# Antibody Fv designs against an Entomomonas cupin protein

The target was the quercetin 2,3-dioxygenase C-terminal cupin domain-containing protein from Entomomonas.

Target sequence: MNHKQISIRGCILCIGNGVEDDTFTNPNKNVGEINHYIFPILGSGSVSNGQKSLLLEEGKLTDLTAFVGNEINYQVAKESEWVAFNSLLERTMNVQIITETPTNLYKNDLEETIFVALKGEVTINEKSLLPFKSGRLFKSNKATIILNENSILAAITFKE

Starting Fv, numbered sequentially along each chain: VH: EVQLVESGGDLVKPGGSLKLSCAASRFSFSRSYTSWVRQTPDKRLEWVATINSKDGSTYYPDSVKGRFTISRDNAKNTLYLQMSSLRSEDTAMYYCARTNSFAELYWGQGTSVTVSS VL: DVVMTQTPLSLPVSLGDQASISCRSSQSVVSSGYMVVTHWYLQKPGQSPKVLMYKDEVDNSGVSDRFSGSGSGTDFTLKISRVEAEDLGVYFCSQESIIWITFGAGTKLELK

Predicted structure:
Amino acid sequence: MNHKQISIRGCILCIGNGVEDDTFTNPNKNVGEINHYIFPILGSGSVSNGQKSLLLEEGKLTDLTAFVGNEINYQVAKESEWVAFNSLLERTMNVQIITETPTNLYKNDLEETIFVALKGEVTINEKSLLPFKSGRLFKSNKATIILNENSILAAITFKE
Amino acid sequence: EVQLVESGGDLVKPGGSLKLSCAASRFSFSRSYTSWVRQTPDKRLEWVATINSKDGSTYYPDSVKGRFTISRDNAKNTLYLQMSSLRSEDTAMYYCARTNSFAELYWGQGTSVTVSS
Amino acid sequence: DVVMTQTPLSLPVSLGDQASISCRSSQSVVSSGYMVVTHWYLQKPGQSPKVLMYKDEVDNSGVSDRFSGSGSGTDFTLKISRVEAEDLGVYFCSQESIIWITFGAGTKLELK
Repeated sequence: MNHKQISIRGCILCIGNGVEDDTFTNPNKNVGEINHYIFPILGSGSVSNGQKSLLLEEGKLTDLTAFVGNEINYQVAKESEWVAFNSLLERTMNVQIITETPTNLYKNDLEETIFVALKGEVTINEKSLLPFKSGRLFKSNKATIILNENSILAAITFKE
Repeated sequence: EVQLVESGGDLVKPGGSLKLSCAASRFSFSRSYTSWVRQTPDKRLEWVATINSKDGSTYYPDSVKGRFTISRDNAKNTLYLQMSSLRSEDTAMYYCARTNSFAELYWGQGTSVTVSS
Repeated sequence: DVVMTQTPLSLPVSLGDQASISCRSSQSVVSSGYMVVTHWYLQKPGQSPKVLMYKDEVDNSGVSDRFSGSGSGTDFTLKISRVEAEDLGVYFCSQESIIWITFGAGTKLELK
């Protein structure tokens, strides 16, 4: 399995390119229950823990909370690309995937937002994010979000 | 606003003991990782202890392991550092710090410890 | 046993200059199932250290526009586009897990 782990504020991204059979382990075993998400940027696959399996669809964020444990087996098509999202601390993580430039300003009055470009270049308040670079928007601040063609952005928030 | 206030720093002789305290306002230690970090006279920063206040697990570097003990009193919302077998190398400003929701350290004001004859 | 090497140790500047501070870790590590994060801290004279920014995170709110971080793997850089008097002090990089912390030796940003 070809994969890379990147820490961003409050979250660990596990980024991979597809091979035959892959094993994926939650790197924060001591944080208790955490939200897990996986997003296939390109290609499809499945995940299992030996008792349950889920099919993964390209372009669809999938909640893996039912699979939270020591090991999750992830099987993907050759040359696929994917991102798994894991929380660093015990808290509820929400991930919103944005694939088109929004018509309205982005704002969150309840929580700070961590932005991560997953594919292509995304501009937020005139600052560029390249793939797997992150930005921070403080609570109640407004953001103009512009996605270049074929770009994907994740907006990550943590509920207190 | 979260505030962390350290106290108990003093002048002590080598081989002596000292207990530092850190009082918190506007947050609870009981659900967080909190740490002691010291700054030596040459201005270098050194981590000395961490406690997971929820389950009581503690962590230390080799330089202080066996000599320092981090603890907390959740009812008093207070973090402690019990230091024993003090050496001149332990002379430093001792800071209490907490990990926030974004894994950042928030630092107190510090309390000064001098180990000298 | 991660060692953070910070350069330069002293950086004399004039107000309005650009400044660049580098930090290198001896290894890129996941320790005991914990992922390592990198921060920059600023300690102004007479004050405790305060978190400045997380690694190369962009400030989309525009509060800290003069500061930017870059780097990957073991090499990290903090840049200040126009130094102001309030920026003077000692800058520390760190690598942190939830349970352990390692700091660079510090870079003193001071007037020429």

All structures and effects on binding described here were computed, not measured.

Trial 1. Heavy S101P + heavy F102L + light V58P was strongly disfavored by the calculation relative to the starting design. Heavy S101 had hydrogen-bonded to target R91, and heavy F102 had rested against target R9, E112, I114 and F158. Light V58 had formed backbone hydrogen bonds with target strand residues S134 and R136. Proline lacks an amide hydrogen and may have disrupted that pairing, but the variant could not be placed reliably on the target.

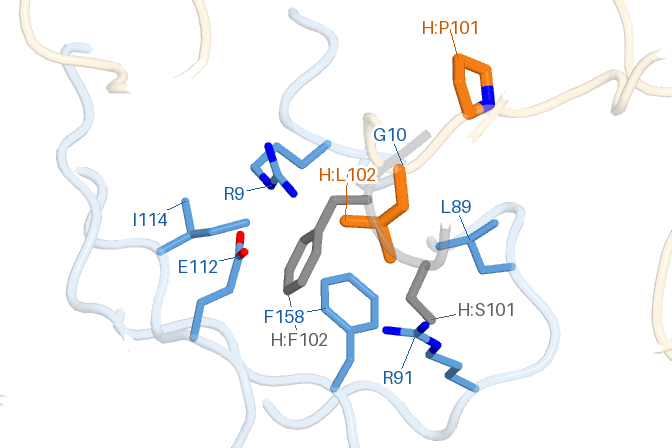
Heavy F102L + heavy S101P near target R9, R91, I114 and F158, with old side chains gray, new ones orange and target residues blue. Only one of the repeated predictions is pictured each time, with dashes for its possible hydrogen bonds; the discussion ignores those that don't recur across predictions.

Trial 2. Light V37A + light Y54L + light V58E was predicted to bind far more weakly than the start, and no dependable binding geometry emerged. Light V37 had only grazed target S7, but light Y54 had hydrogen-bonded to target S7 and I8, which a leucine side chain cannot do. Glutamate also put a charge where light V58 had packed against target K127 and L129.

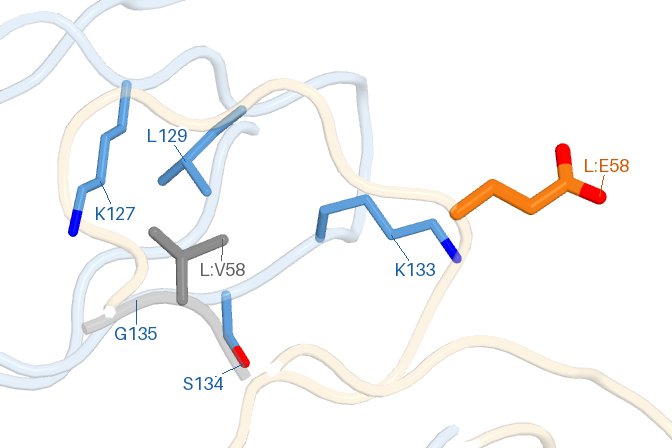
Light V58E, laid onto the earlier pose, near target K127, L129 and S134.

Trial 3. With heavy S28T + heavy S101P + light N60F, the modelled interface improved, and this became the current lead. Light F60 gave up asparagine's side-chain hydrogen bonds, kept the backbone ones and added packing against target F115, K127, L129 and L137. An aromatic ring on this largely hydrophobic patch was a plausible source of the gain. Neither new heavy residue held a steady contact, although heavy F102 moved toward target G10 and L88.

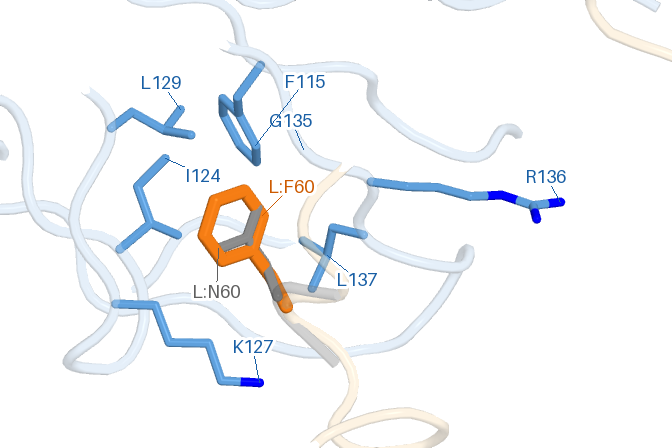
Light N60F among target F115, I124, L129 and L137.

Trial 4. Heavy N100M + heavy A103Q + heavy E104D was expected to be a weaker binder than the current lead. Methionine removed heavy N100's hydrogen bond to the target L88 backbone, and light Y54 lost its bond to target I8. These losses may have outweighed heavy Q103's packing against target L89 and heavy D104's salt bridges to target R9 and R136, which heavy E104 lacked in this lead.

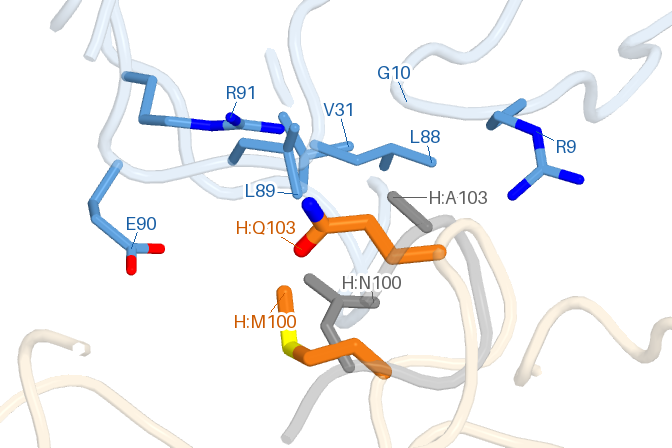
Heavy A103Q + heavy N100M near target R9, L88 and L89.

Trial 5. Heavy D55G + light I98S was predicted to be deleterious. Heavy position 55 made no lasting contact either way. Light I98 had packed against target V31, which the small, polar serine hardly reached, suggesting a loss of useful hydrophobic contact. Heavy N100's bond to target L88 also disappeared.

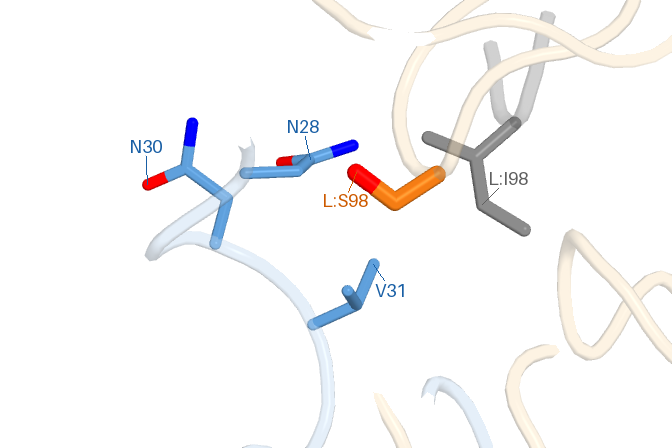
Light I98S beside target N28, N30 and V31.

Trial 6. Heavy A103D + light G33L was predicted to be neutral, so the current lead stayed. Aspartate replaced alanine's marginal contacts with a salt bridge to target R91, perhaps offset by the cost of desolvating the charges. Light L33, like the glycine, only brushed target P27.

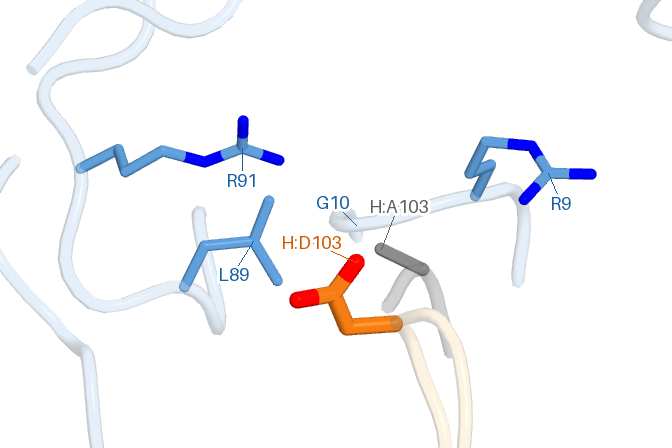
Heavy A103D near target R9, L89 and R91.

Trial 7. Heavy N52T + heavy F102L + light V37D was predicted to bind more tightly and was carried forward. Light D37 turned a glancing contact with target S7 into a hydrogen bond, suggesting that a polar acceptor suited this site. Heavy L102 still packed against target L88 but lost the backbone bond to target G10, while heavy T52 had no steady partner.

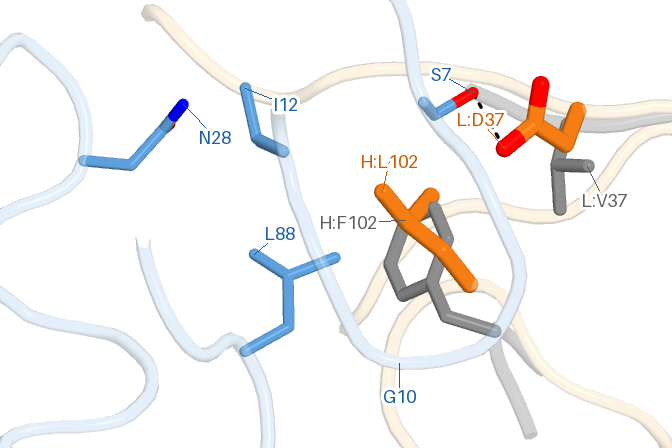
Heavy F102L + light V37D near target S7, G10 and L88.

Trial 8. The modelled interface deteriorated sharply with heavy R31K + light V58P. Both residues at heavy 31 merely grazed target E90, making the proline the likelier cause. It kept the backbone bond to target R136 but lost the one to target S134, as expected without an amide hydrogen, and no longer packed against target K127.

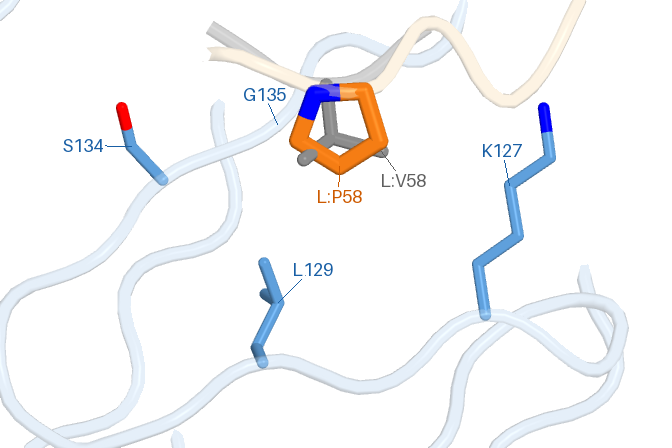
Light V58P beside target K127, L129, S134 and G135.

Trial 9. Heavy S53I + heavy L102F left predicted binding about the same and was not kept. Heavy position 53 scarcely touched target E90 before or after, and phenylalanine lay against target L88 as leucine had. This suggested that heavy F102L had contributed little in trial 7.

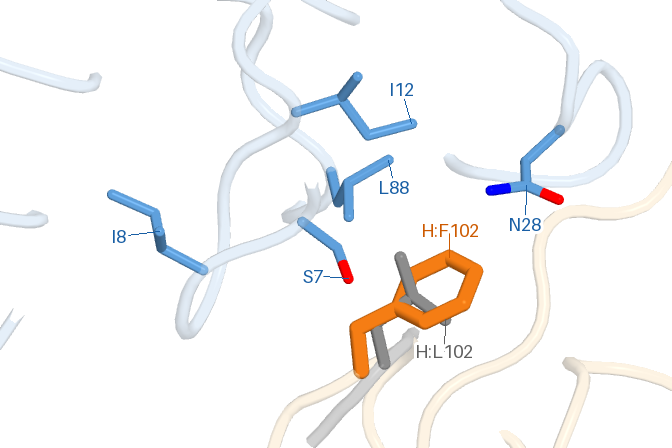
Heavy L102F near target I8, I12 and L88.

Trial 10. Heavy T28R + light K55Y was predicted to be highly deleterious. Light K55 had hydrogen-bonded to both the backbone and side chain of target S7, whereas tyrosine found no stable contact, and neighboring light Y54 lost its packing against target I8. Loosening this strand contact probably cost more than heavy R28 gained by bonding to the target E160 backbone.

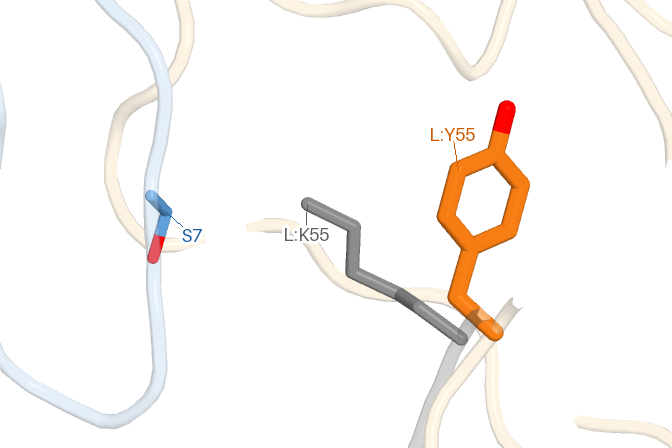
Light K55Y beside target S7.

Trial 11. Heavy E104F + light K55L was expected to be a much weaker binder, and its position on the target was uncertain. In the current lead, heavy E104 formed salt bridges with target R9 and R136, and light K55 bonded to target S7. Neither hydrophobic replacement could supply those polar interactions, a likely reason for the decline.

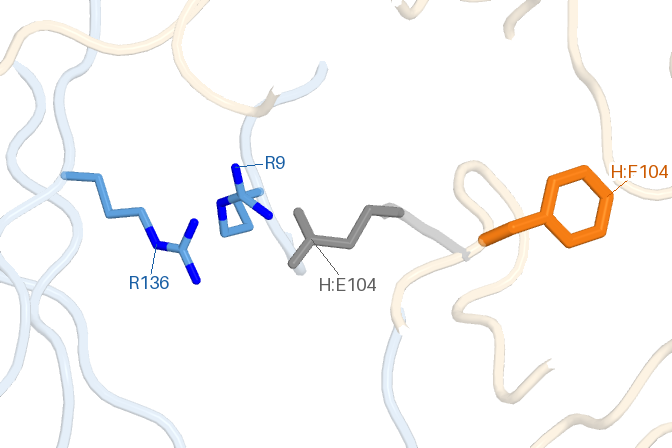
Heavy E104F, laid onto the earlier pose, near target R9 and R136.

Trial 12. Heavy S53V + heavy P101R + light D37E was disfavored by the calculation. Light E37 preserved the bond to target S7, and heavy position 53 remained in faint contact with target E90. The clearest loss, and a possible cause, was heavy P101's packing against target L89, which the flexible arginine only skimmed.

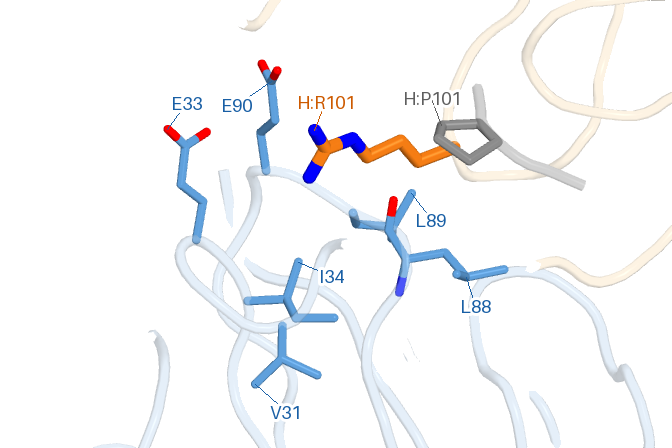
Heavy P101R near target L88, L89 and E90.

Trial 13. Heavy K54Y + heavy P101F + light S61Y was predicted to bind more weakly. Heavy Y54 traded a salt bridge with target E33 for contacts with target N30 and V31, and heavy F101 lost proline's packing against target L89. Light Y61 lost serine's hydrogen bond and packing with target F138. Any of these could have contributed.

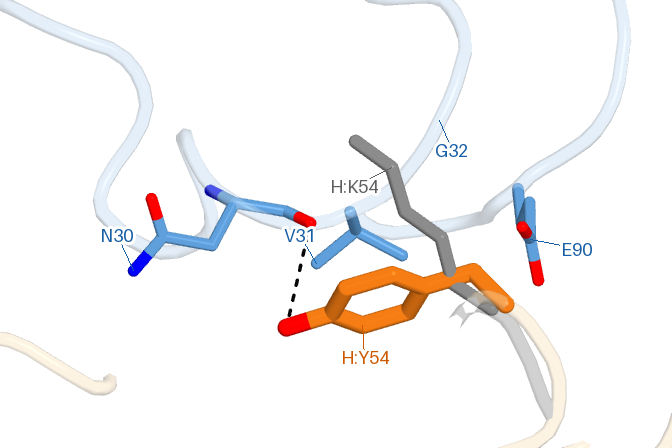
Heavy K54Y, with the old binder laid onto the new pose, near target N30, V31 and G32.

Trial 14. Heavy Y33R + light M35P was favored by the calculation and became the current lead. Heavy R33 formed a salt bridge with target E90, where tyrosine had made no steady contact. Light P35 kept methionine's packing against target Q5 and I6 but not S7 or I12. The binder also shifted, bringing heavy S32 to target E160 and heavy P101 to target R91 and F158, so the benefit may have extended beyond the new charge pair.

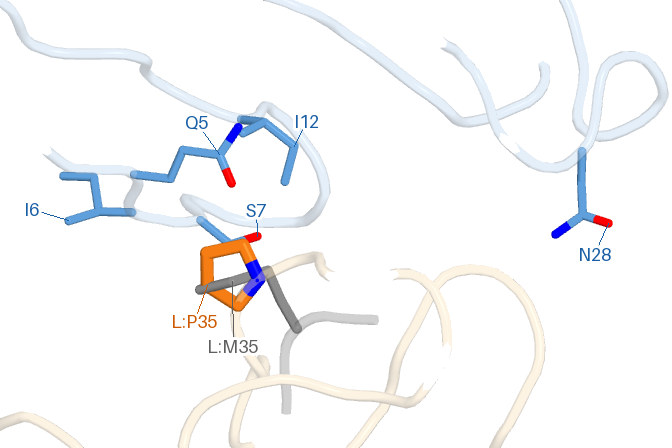
Light M35P near target Q5, I6, S7 and I12.

Trial 15. Heavy S53L + light Y54E + light E57W was predicted to bind far more weakly and gave no trustworthy pose. Light Y54 had packed against target I8 and R9, and light E57 had formed a salt bridge with that arginine, so removing both partners was plausibly costly. Heavy S53 had bonded to target E90 through its backbone, which leucine could in principle retain.

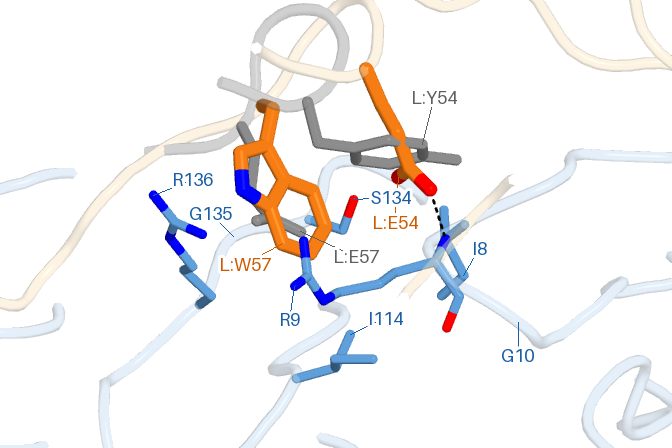
Light E57W + light Y54E near target I8, R9, S134 and R136.

Trial 16. With light P35F + light V58P + light F60E, the modelled interface deteriorated. Light P58 lost the backbone bonds to target S134 and R136. Light E60 contacted target N125 and L137 but gave up phenylalanine's broad hydrophobic packing. Light F35 moved from target Q5 and I6 to I12 and L88, apparently without making up the difference.

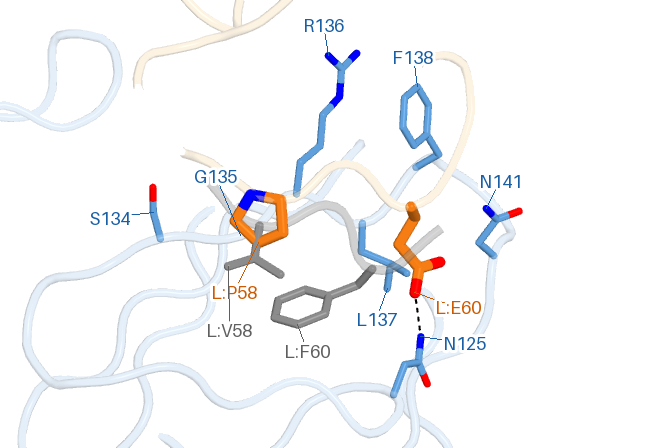
Light F60E + light V58P near target N125, S134, R136 and L137.

The best design came from trial 14 and was predicted to bind far more tightly than the start, with a confidently modelled interface. It carried heavy S28T + Y33R + N52T + S101P + F102L and light M35P + V37D + N60F.

Final sequence: VH: EVQLVESGGDLVKPGGSLKLSCAASRFTFSRSRTSWVRQTPDKRLEWVATITSKDGSTYYPDSVKGRFTISRDNAKNTLYLQMSSLRSEDTAMYYCARTNPLAELYWGQGTSVTVSS VL: DVVMTQTPLSLPVSLGDQASISCRSSQSVVSSGYPVDTHWYLQKPGQSPKVLMYKDEVDFSGVSDRFSGSGSGTDFTLKISRVEAEDLGVYFCSQESIIWITFGAGTKLELK

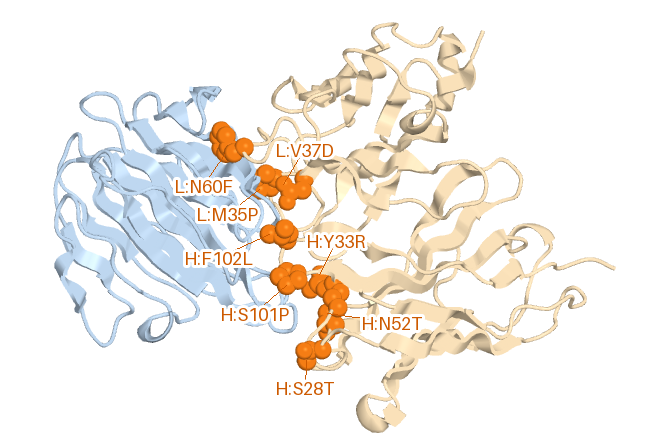
The final complex, with the target pale blue, the binder pale orange and side chains that differ from the start as orange spheres.

Every trial combined changes, so the preferences of single positions remained inferences. The predictions favored an interface built around light CDR-L2: valine at light 58, free to pair its backbone with target S134 and R136, and an aromatic ring at light 60 against target F115, I124 and L129. Around target S7 they favored hydrogen-bonding side chains, namely light D37, Y54 and K55. They also favored complementary charges, with light E57 facing target R9, heavy E104 facing target R9 and R136, and heavy R33 facing target E90. Proline at heavy 101, leucine or phenylalanine at heavy 102 and isoleucine at light 98 supplied nonpolar packing.

The predictions disfavored variants with proline or glutamate at light 58, glutamate at light 60, bulky residues at heavy 101, or replacements for light Y54, K55 or E57 or heavy E104. An added salt bridge or hydrogen bond did not reliably improve predicted binding.